Engineer: The target is secondary thiamine-phosphate synthase, or possibly one domain of it, and the binder is a nanobody.

Target sequence: MFHAKELTVSSRGRGFTDITADVQRAVAESGARQGLCTVFLHHTSASLLLCENADPDVRRDLESFFSRLVKDGDPLFVHDAEGPDDMPAHVRTVLTQNALNIPVKDGRADLGTWQGVYVWEHRTSPHRRRVTVSVVS

Starting nanobody: QVQLVESGGGLVQAGGSLRLSCVVSGSVSSNYFMGWYRQAPGKQRELVAAIWSDGGTVYVDSVKGRFTISKDNAKKTVYLQMNSLKPEDTADYFCNLLDTSPTNKDVWGQGTQVTVSS

Backbone model:
């Protein structure tokens, strides 16, 4: 059994969008009782992660850390035709991930209480991001 | 603290109808869904139908056209209308709420028994 659903995630610029509910909905729609859920982000300037969902300061600190690690407009970067935030977004994406594998149990993605599924937008302007949720059982 | 209380189960003849109710107490976020699951003896619990906060619904194939999930926000109640019941629908029926904001809250009711006699 295989089921796939595509999501469009709108970002308002650099930051996190919680898609946990959308992932759970896709898993429920698949009808799978147990199996594997994969989540795939179709972009090179945004990331996909499981992150702590209880304290928003975790995500705030992640953004602060990565902003210090990979600075917009860093003269190291020669790829600058799409603005000072574009190459940093690519670097952030290379350092993180674009796919998740989540067990399916009892007809839902078997996430821990404190695990949210997020799209992390690395560009500073609004973007639309494609995410595919696939369920194999 | 969210609690779910099911009612409406019972004994019914094949071809008959029942309506299950699930009353929600406590506070829920705007990002939740509710579902009806069932478990027959010796089988795994399976989703029957679900409804999202935006009103979207899903049904498993075995109940499509026979069962309808709905909600009444004023009464904080989710219903499962079960028509054209078959002996295969005999099970314990559980209401579930999954609220994913900010943390994952997975709440189950105690269940209500549905028995469909041939």
């Amino acid at each position: 059994m295989f089921h796939a659903k595509e999501l469009t995630v709108s970002s308002r610029g650099r930051g996190f969008t919680d898609i946990t509910a959308d992932v759970q909905r896709a898993v429920a729609e698949s009808g799978a009782r147990q199996g594997l859920c994969t989540v795939f982000l179709h972009h090179t300037s945004a990331s996909l992660l499981l992150c702590e969902n209880a304290d928003p300061d975790v995500r705030r600190d992640l953004e602060s850390f990565f902003s210090r690690l990979v600075k917009d407009g860093d003269p190291l970067f020669v790829h600058d035709a799409e603005g000072p935030d574009d190459m940093p977004a690519h670097v952030r994406t290379v350092l993180t991930q674009n796919a998740l594998n989540i067990p399916v149990k009892d007809g839902r993605a078997d996430l821990g209480t404190w695990q949210g599924v997020y799209v992390w937008e690395h560009r500073t302007s609004p973007h639309r991001r494609r995410v595919t949720v696939s369920v194999v059982s | 603290q969210v609690q779910l209380v099911e009612s409406g189960g019972g004994l019914v003849q094949a071809g008959g109808s029942l309506r299950l109710s699930c009353v929600v107490s406590g506070s829920v976020s705007s990002n939740y869904f509710m579902g009806w699951y069932r478990q027959a003896p010796g089988k795994q619990r399976e989703l029957v139908a679900a409804i999202w906060s935006d009103g979207g619904t899903v049904y498993v194939d075995s109940v499509k056209g026979r069962f309808t999930i709905s909600k009444d926000n004023a009464k904080k109640t989710v219903y499962l209308q079960m028509n054209s019941l078959k002996p295969e629908d005999t099970a314990d029926y559980f209401c579930n709420l999954l609220d994913t904001s900010p943390t994952n809250k997975d709440v189950w009711g105690q269940g209500t028994q549905v028995t469909v006699s041939s």

Where is the site?

Analyst: Numbering sequentially along each chain, it covers the target's helix from T20 to E29 and loops bearing R33, N53, A54, R108 and T113. The binder's CDR2 meets the helix, CDR3 spans helix and loops, and the framework contributes too. Nothing here has been made or assayed; all structures and outcomes are predictions.

Engineer: One variant combines G to S at position 56, P to S at 102, T to R at 103 and N to D at 104. G56 grazes the target's R25, P102 and T103 meet its N53, T103 also touches A54, and N104 hydrogen-bonds to its backbone. Does predicted recognition improve?

Analyst: No, it worsens sharply, with no reliable pose. No single substitution can be blamed, and the starting design remains the parent.

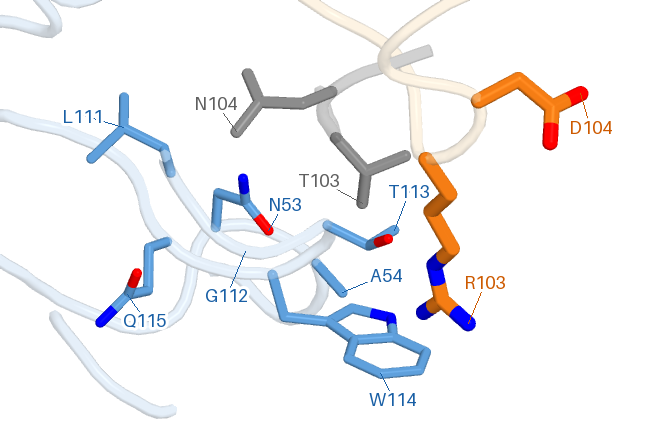
Binder substitutions T to R at 103 and N to D at 104, overlaid on the parent's pose near the target's N53, A54 and T113, with old side chains gray, new ones orange and target residues blue. Here and below, any dashes link polar atoms that lie close in one sampled model; the text follows the consensus of the predictions, so the two can differ.

Engineer: The binder's T100 rests against the target's T20 and A21. Up, down or flat: predicted binding after T to G at position 100?

Analyst: Far down, and the pose is uncertain. Glycine probably gives up the contact with the helix and loosens CDR3.

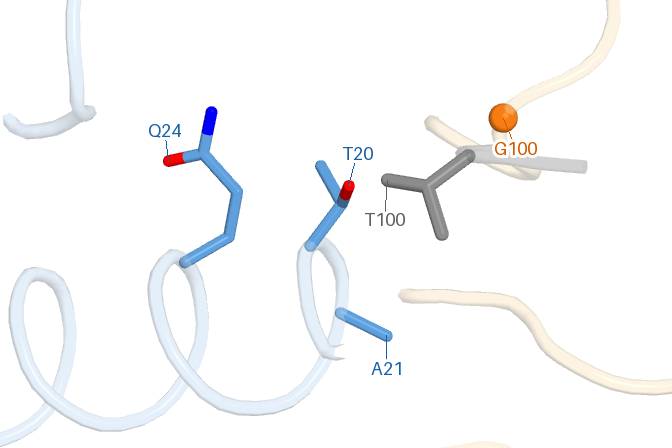
T to G at 100, overlaid on the parent's pose beside the target's T20, A21 and Q24.

Engineer: True or false: T to N at position 100, facing that same patch, would cost predicted binding.

Analyst: True, much is lost, and no dependable pose emerges. Asparagine lacks threonine's methyl group, so the patch may prefer a nonpolar surface.

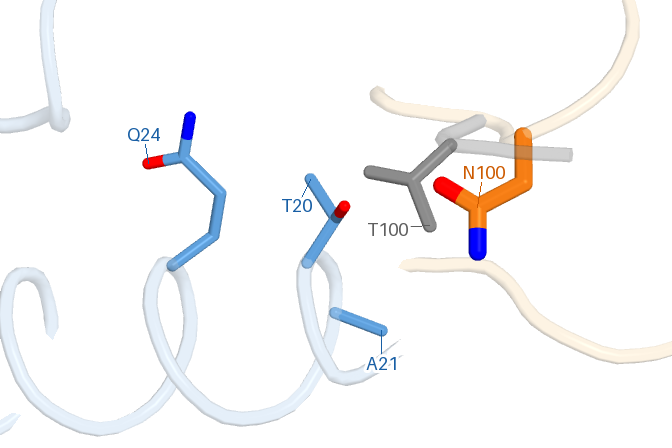
T to N at 100, overlaid on the parent's pose near the target's T20, A21 and Q24.

Engineer: In CDR2, W52 lies against the target's R25 and A28. With W to Y at position 52, is the variant predicted to bind more tightly than the parent?

Analyst: No, binding is essentially unchanged, so the parent stays. Tyrosine keeps R25 but loses A28, and the binder's T100 leaves A21. A smaller aromatic ring seems sufficient.

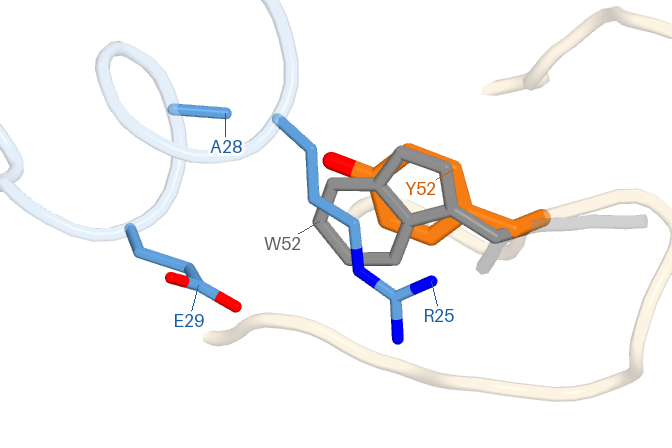
W to Y at 52, with the target's R25, A28 and E29.

Engineer: T103 touches the target's N53 and A54. Does T to G at position 103 improve predicted recognition?

Analyst: No, recognition is about the same, and the substitution is not kept. Glycine only brushes the target's N53, T113 and W114, and P102 loses its hydrogen bond to N53. Meanwhile the binder's V58 gains contact with A28, and L98 with R108, which may compensate.

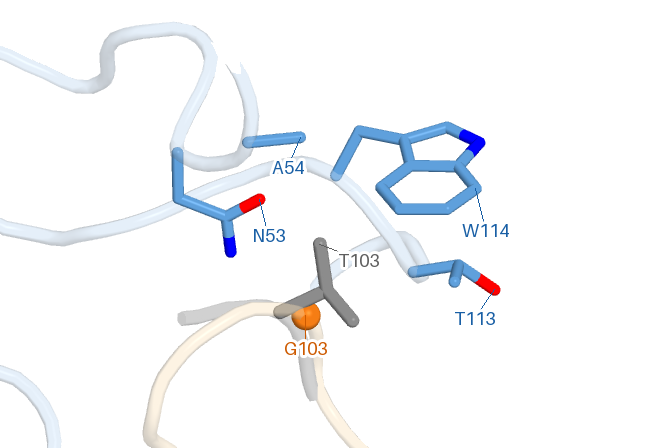
T to G at 103, with the target's N53, A54, T113 and W114.

Engineer: N104 hydrogen-bonds to the target's backbone at G112, T113 and Q115. Is predicted binding up, down or flat after N to L at position 104?

Analyst: Far down, without a trustworthy pose. Leucine is similar in size but its side chain cannot hydrogen-bond, which likely leaves the target's backbone groups unsatisfied.

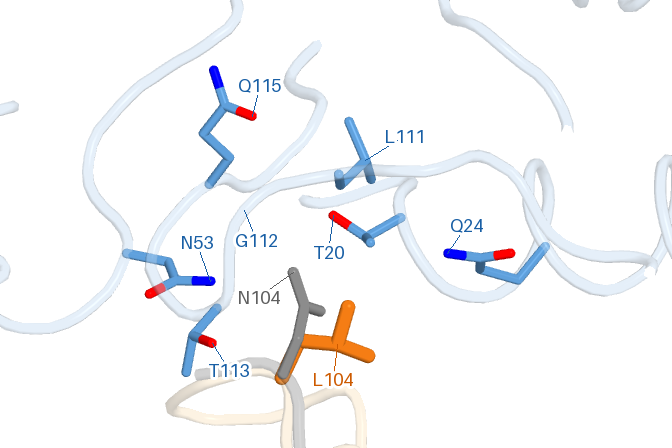
N to L at 104, with the target's G112, T113 and Q115.

Engineer: D54 forms a salt bridge with the target's R25. True or false: D to N at position 54 would cost predicted binding.

Analyst: True, binding is lost. Asparagine still hydrogen-bonds to R25, but the charge pairing is gone, the likely cause. The binder's V58 gains A28, while W52 loses it and T100 loses A21.

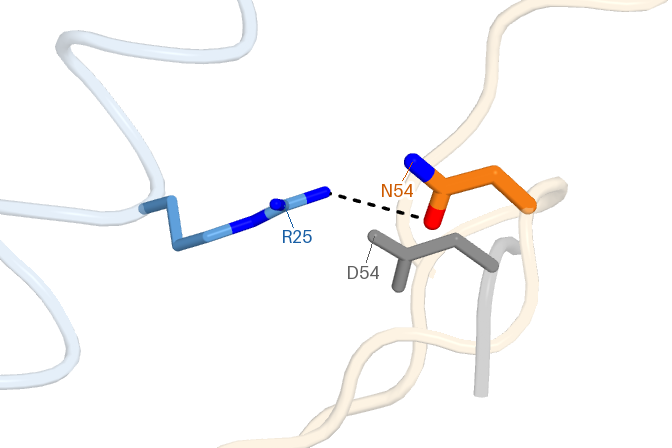
D to N at 54, with the target's R25.

Engineer: L98 sits against the target's Q24. Is the variant with L to Q at position 98 expected to bind more tightly than the parent?

Analyst: No, predicted binding is much weaker, and its placement is unresolved. Though Q24 is polar, leucine may be covering its aliphatic stem, a job less suited to glutamine.

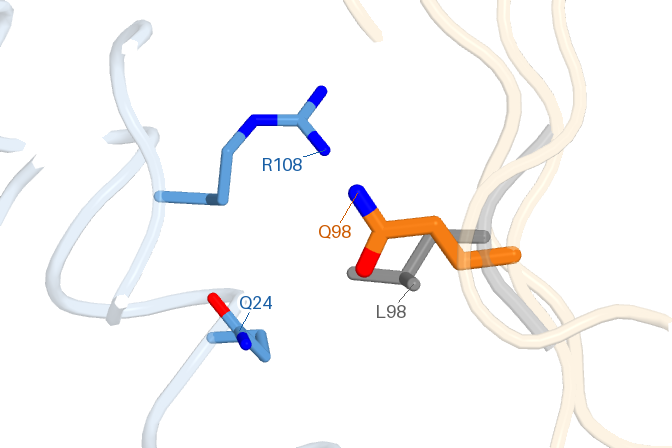
L to Q at 98, overlaid on the parent's pose by the target's Q24 and R108.

Engineer: Take F to S at position 33, P to L at 102, T to G at 103 and N to H at 104. F33 skims the target's Q24, and the others meet its loops around N53 and T113. Does predicted recognition improve?

Analyst: No, it worsens, with no reliable pose. Glycine at 103 is tolerated alone, so suspicion falls on the other substitutions or their combination.

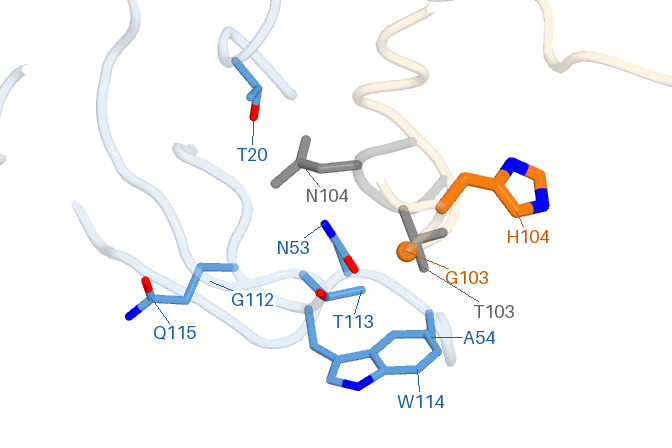
T to G at 103 and N to H at 104, with the target's N53, A54, T113 and Q115.

Engineer: Back to W52, against the target's R25 and A28. Up, down or flat: predicted binding after W to F at position 52?

Analyst: Up, and this variant becomes the parent. Phenylalanine keeps both contacts, though the binder's T100 loses A21. A compact ring without tyrosine's hydroxyl may fit the helix better, but the contacts alone don't explain the gain.

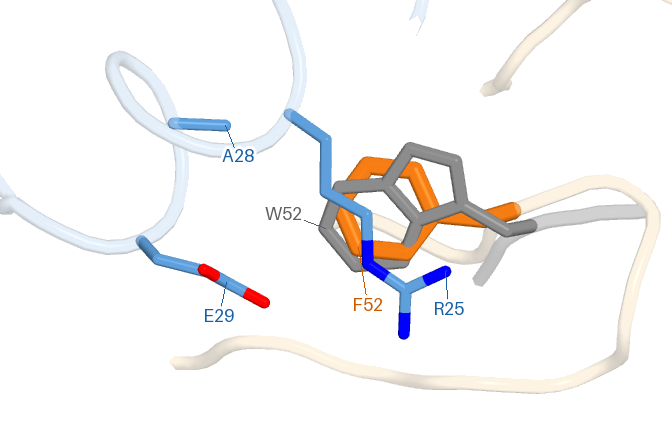
W to F at 52, with the target's R25, A28 and E29.

Engineer: P102 makes a backbone hydrogen bond with the target's N53. True or false: P to H at position 102 would cost predicted binding.

Analyst: True, it drops. The hydrogen bond survives, but the binder's T103 loses N53 and A54, and F33 loses Q24. Proline's rigidity may help position the loop.

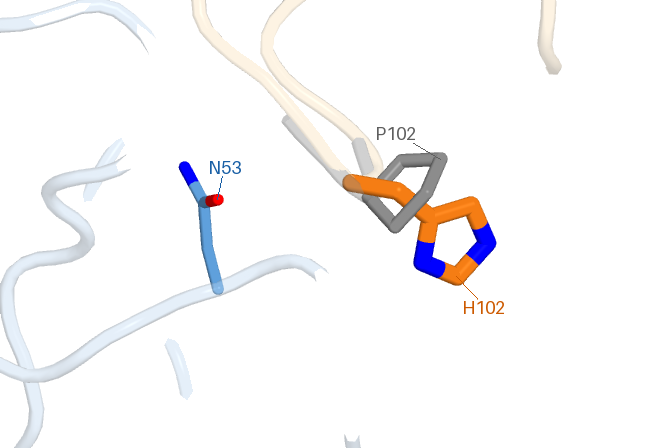
P to H at 102, with the target's N53.

Engineer: N96 hydrogen-bonds to the target's R108. With N to R at position 96, is binding predicted to be tighter than the parent's?

Analyst: No, it is far weaker, and no credible pose appears. A long, positive side chain probably crowds and repels R108.

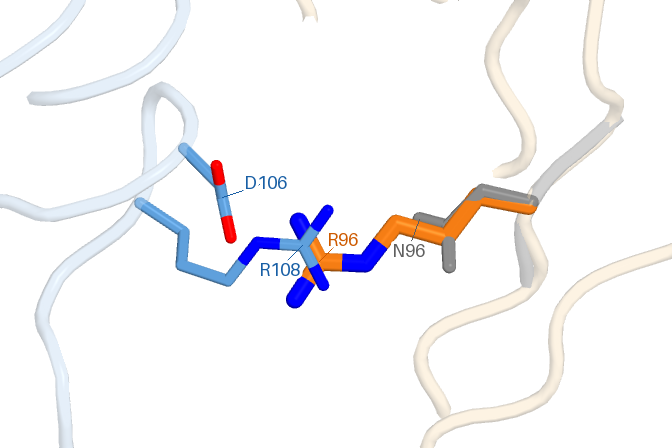
N to R at 96, overlaid on the parent's pose near the target's D106 and R108.

Engineer: Consider N to D at position 104 alone, where asparagine bonds to the target's backbone around T113. Does predicted recognition improve?

Analyst: No, it worsens greatly, leaving the pose in doubt. Aspartate keeps the shape but adds charge and cannot donate side-chain hydrogen bonds. With leucine also faring poorly, the amide seems to be what matters.

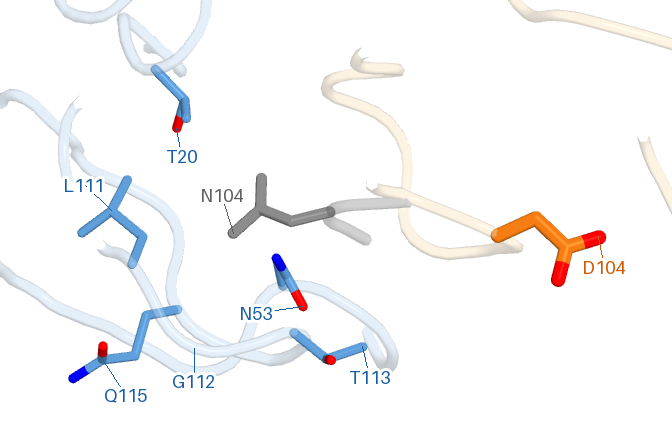
N to D at 104, overlaid on the parent's pose beside the target's G112, T113 and Q115.

Engineer: Now F to Y at position 33, D to L at 54, V to G at 58 and T to S at 103. On the target, F33 touches Q24, D54 pairs with R25, V58 meets A28 and E29, and T103 meets N53, A54 and T113. Is predicted binding up, down or flat?

Analyst: Far down, with no dependable placement. Removing the salt bridge plausibly contributes, given the result with asparagine at 54, but this variant cannot separate the causes.

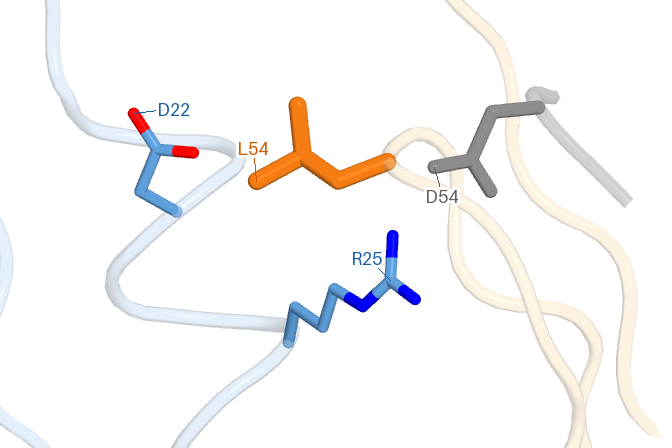
D to L at 54, overlaid on the parent's pose near the target's D22 and R25.

Engineer: Take F to M at position 33, D to Q at 99, T to L at 100 and T to G at 103. On the target, F33 touches Q24, D99 has no steady partner, T100 touches T20, and T103 meets N53, A54 and T113. True or false: these would cost predicted binding.

Analyst: False; the variant gains binding and becomes the parent. L100 touches the target's A21, and both L100 and G103 make backbone hydrogen bonds with N53, while P102 loses its own. Q99 still has no steady partner. The binder's M33, Y37 and L98 now nestle against R108, with L98 leaving Q24, and F52 trades A28 for Q24. Better nonpolar cover of A21 and R108 may help, but no substitution earns the credit alone.

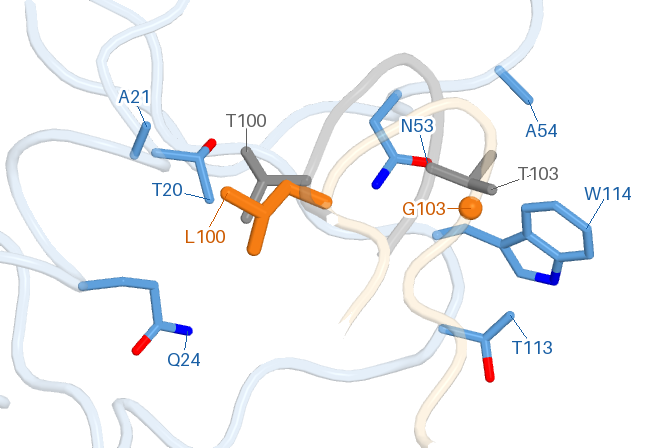
T to L at 100 and T to G at 103, with the target's T20, A21, N53 and A54.

Engineer: Which design is best overall?

Analyst: That last variant, carrying M33, F52, Q99, L100 and G103. It has a confidently modelled interface and is predicted to bind far better than the start.

Final nanobody: QVQLVESGGGLVQAGGSLRLSCVVSGSVSSNYMMGWYRQAPGKQRELVAAIFSDGGTVYVDSVKGRFTISKDNAKKTVYLQMNSLKPEDTADYFCNLLQLSPGNKDVWGQGTQVTVSS

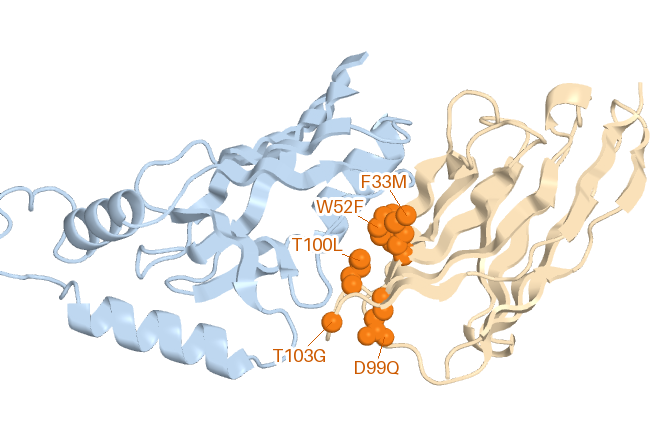
The whole final complex, with the target pale blue, the binder pale orange and side chains that differ from the start as orange spheres.

Engineer: What does this target want from a binder?

Analyst: Along the target's helix, the predictions favor phenylalanine at binder position 52, a negative charge at 54 for R25, and a side chain with nonpolar surface at 100. Around the target's R108, they favor hydrogen bonds from N96 and Y37, a salt bridge from the binder's D106, and nonpolar cover from L98 and perhaps M33. The target's backbone around T113 calls for asparagine at 104. Proline suits 102, while 103 can do without a side chain. The binder's R45 and E46 also pair with the target's D106 and R33, though no variant probes them.

The predictions argue against arginine at 96, glutamine at 98, glycine or asparagine at 100, histidine at 102, removing the charge at 54, and giving up the amide at 104.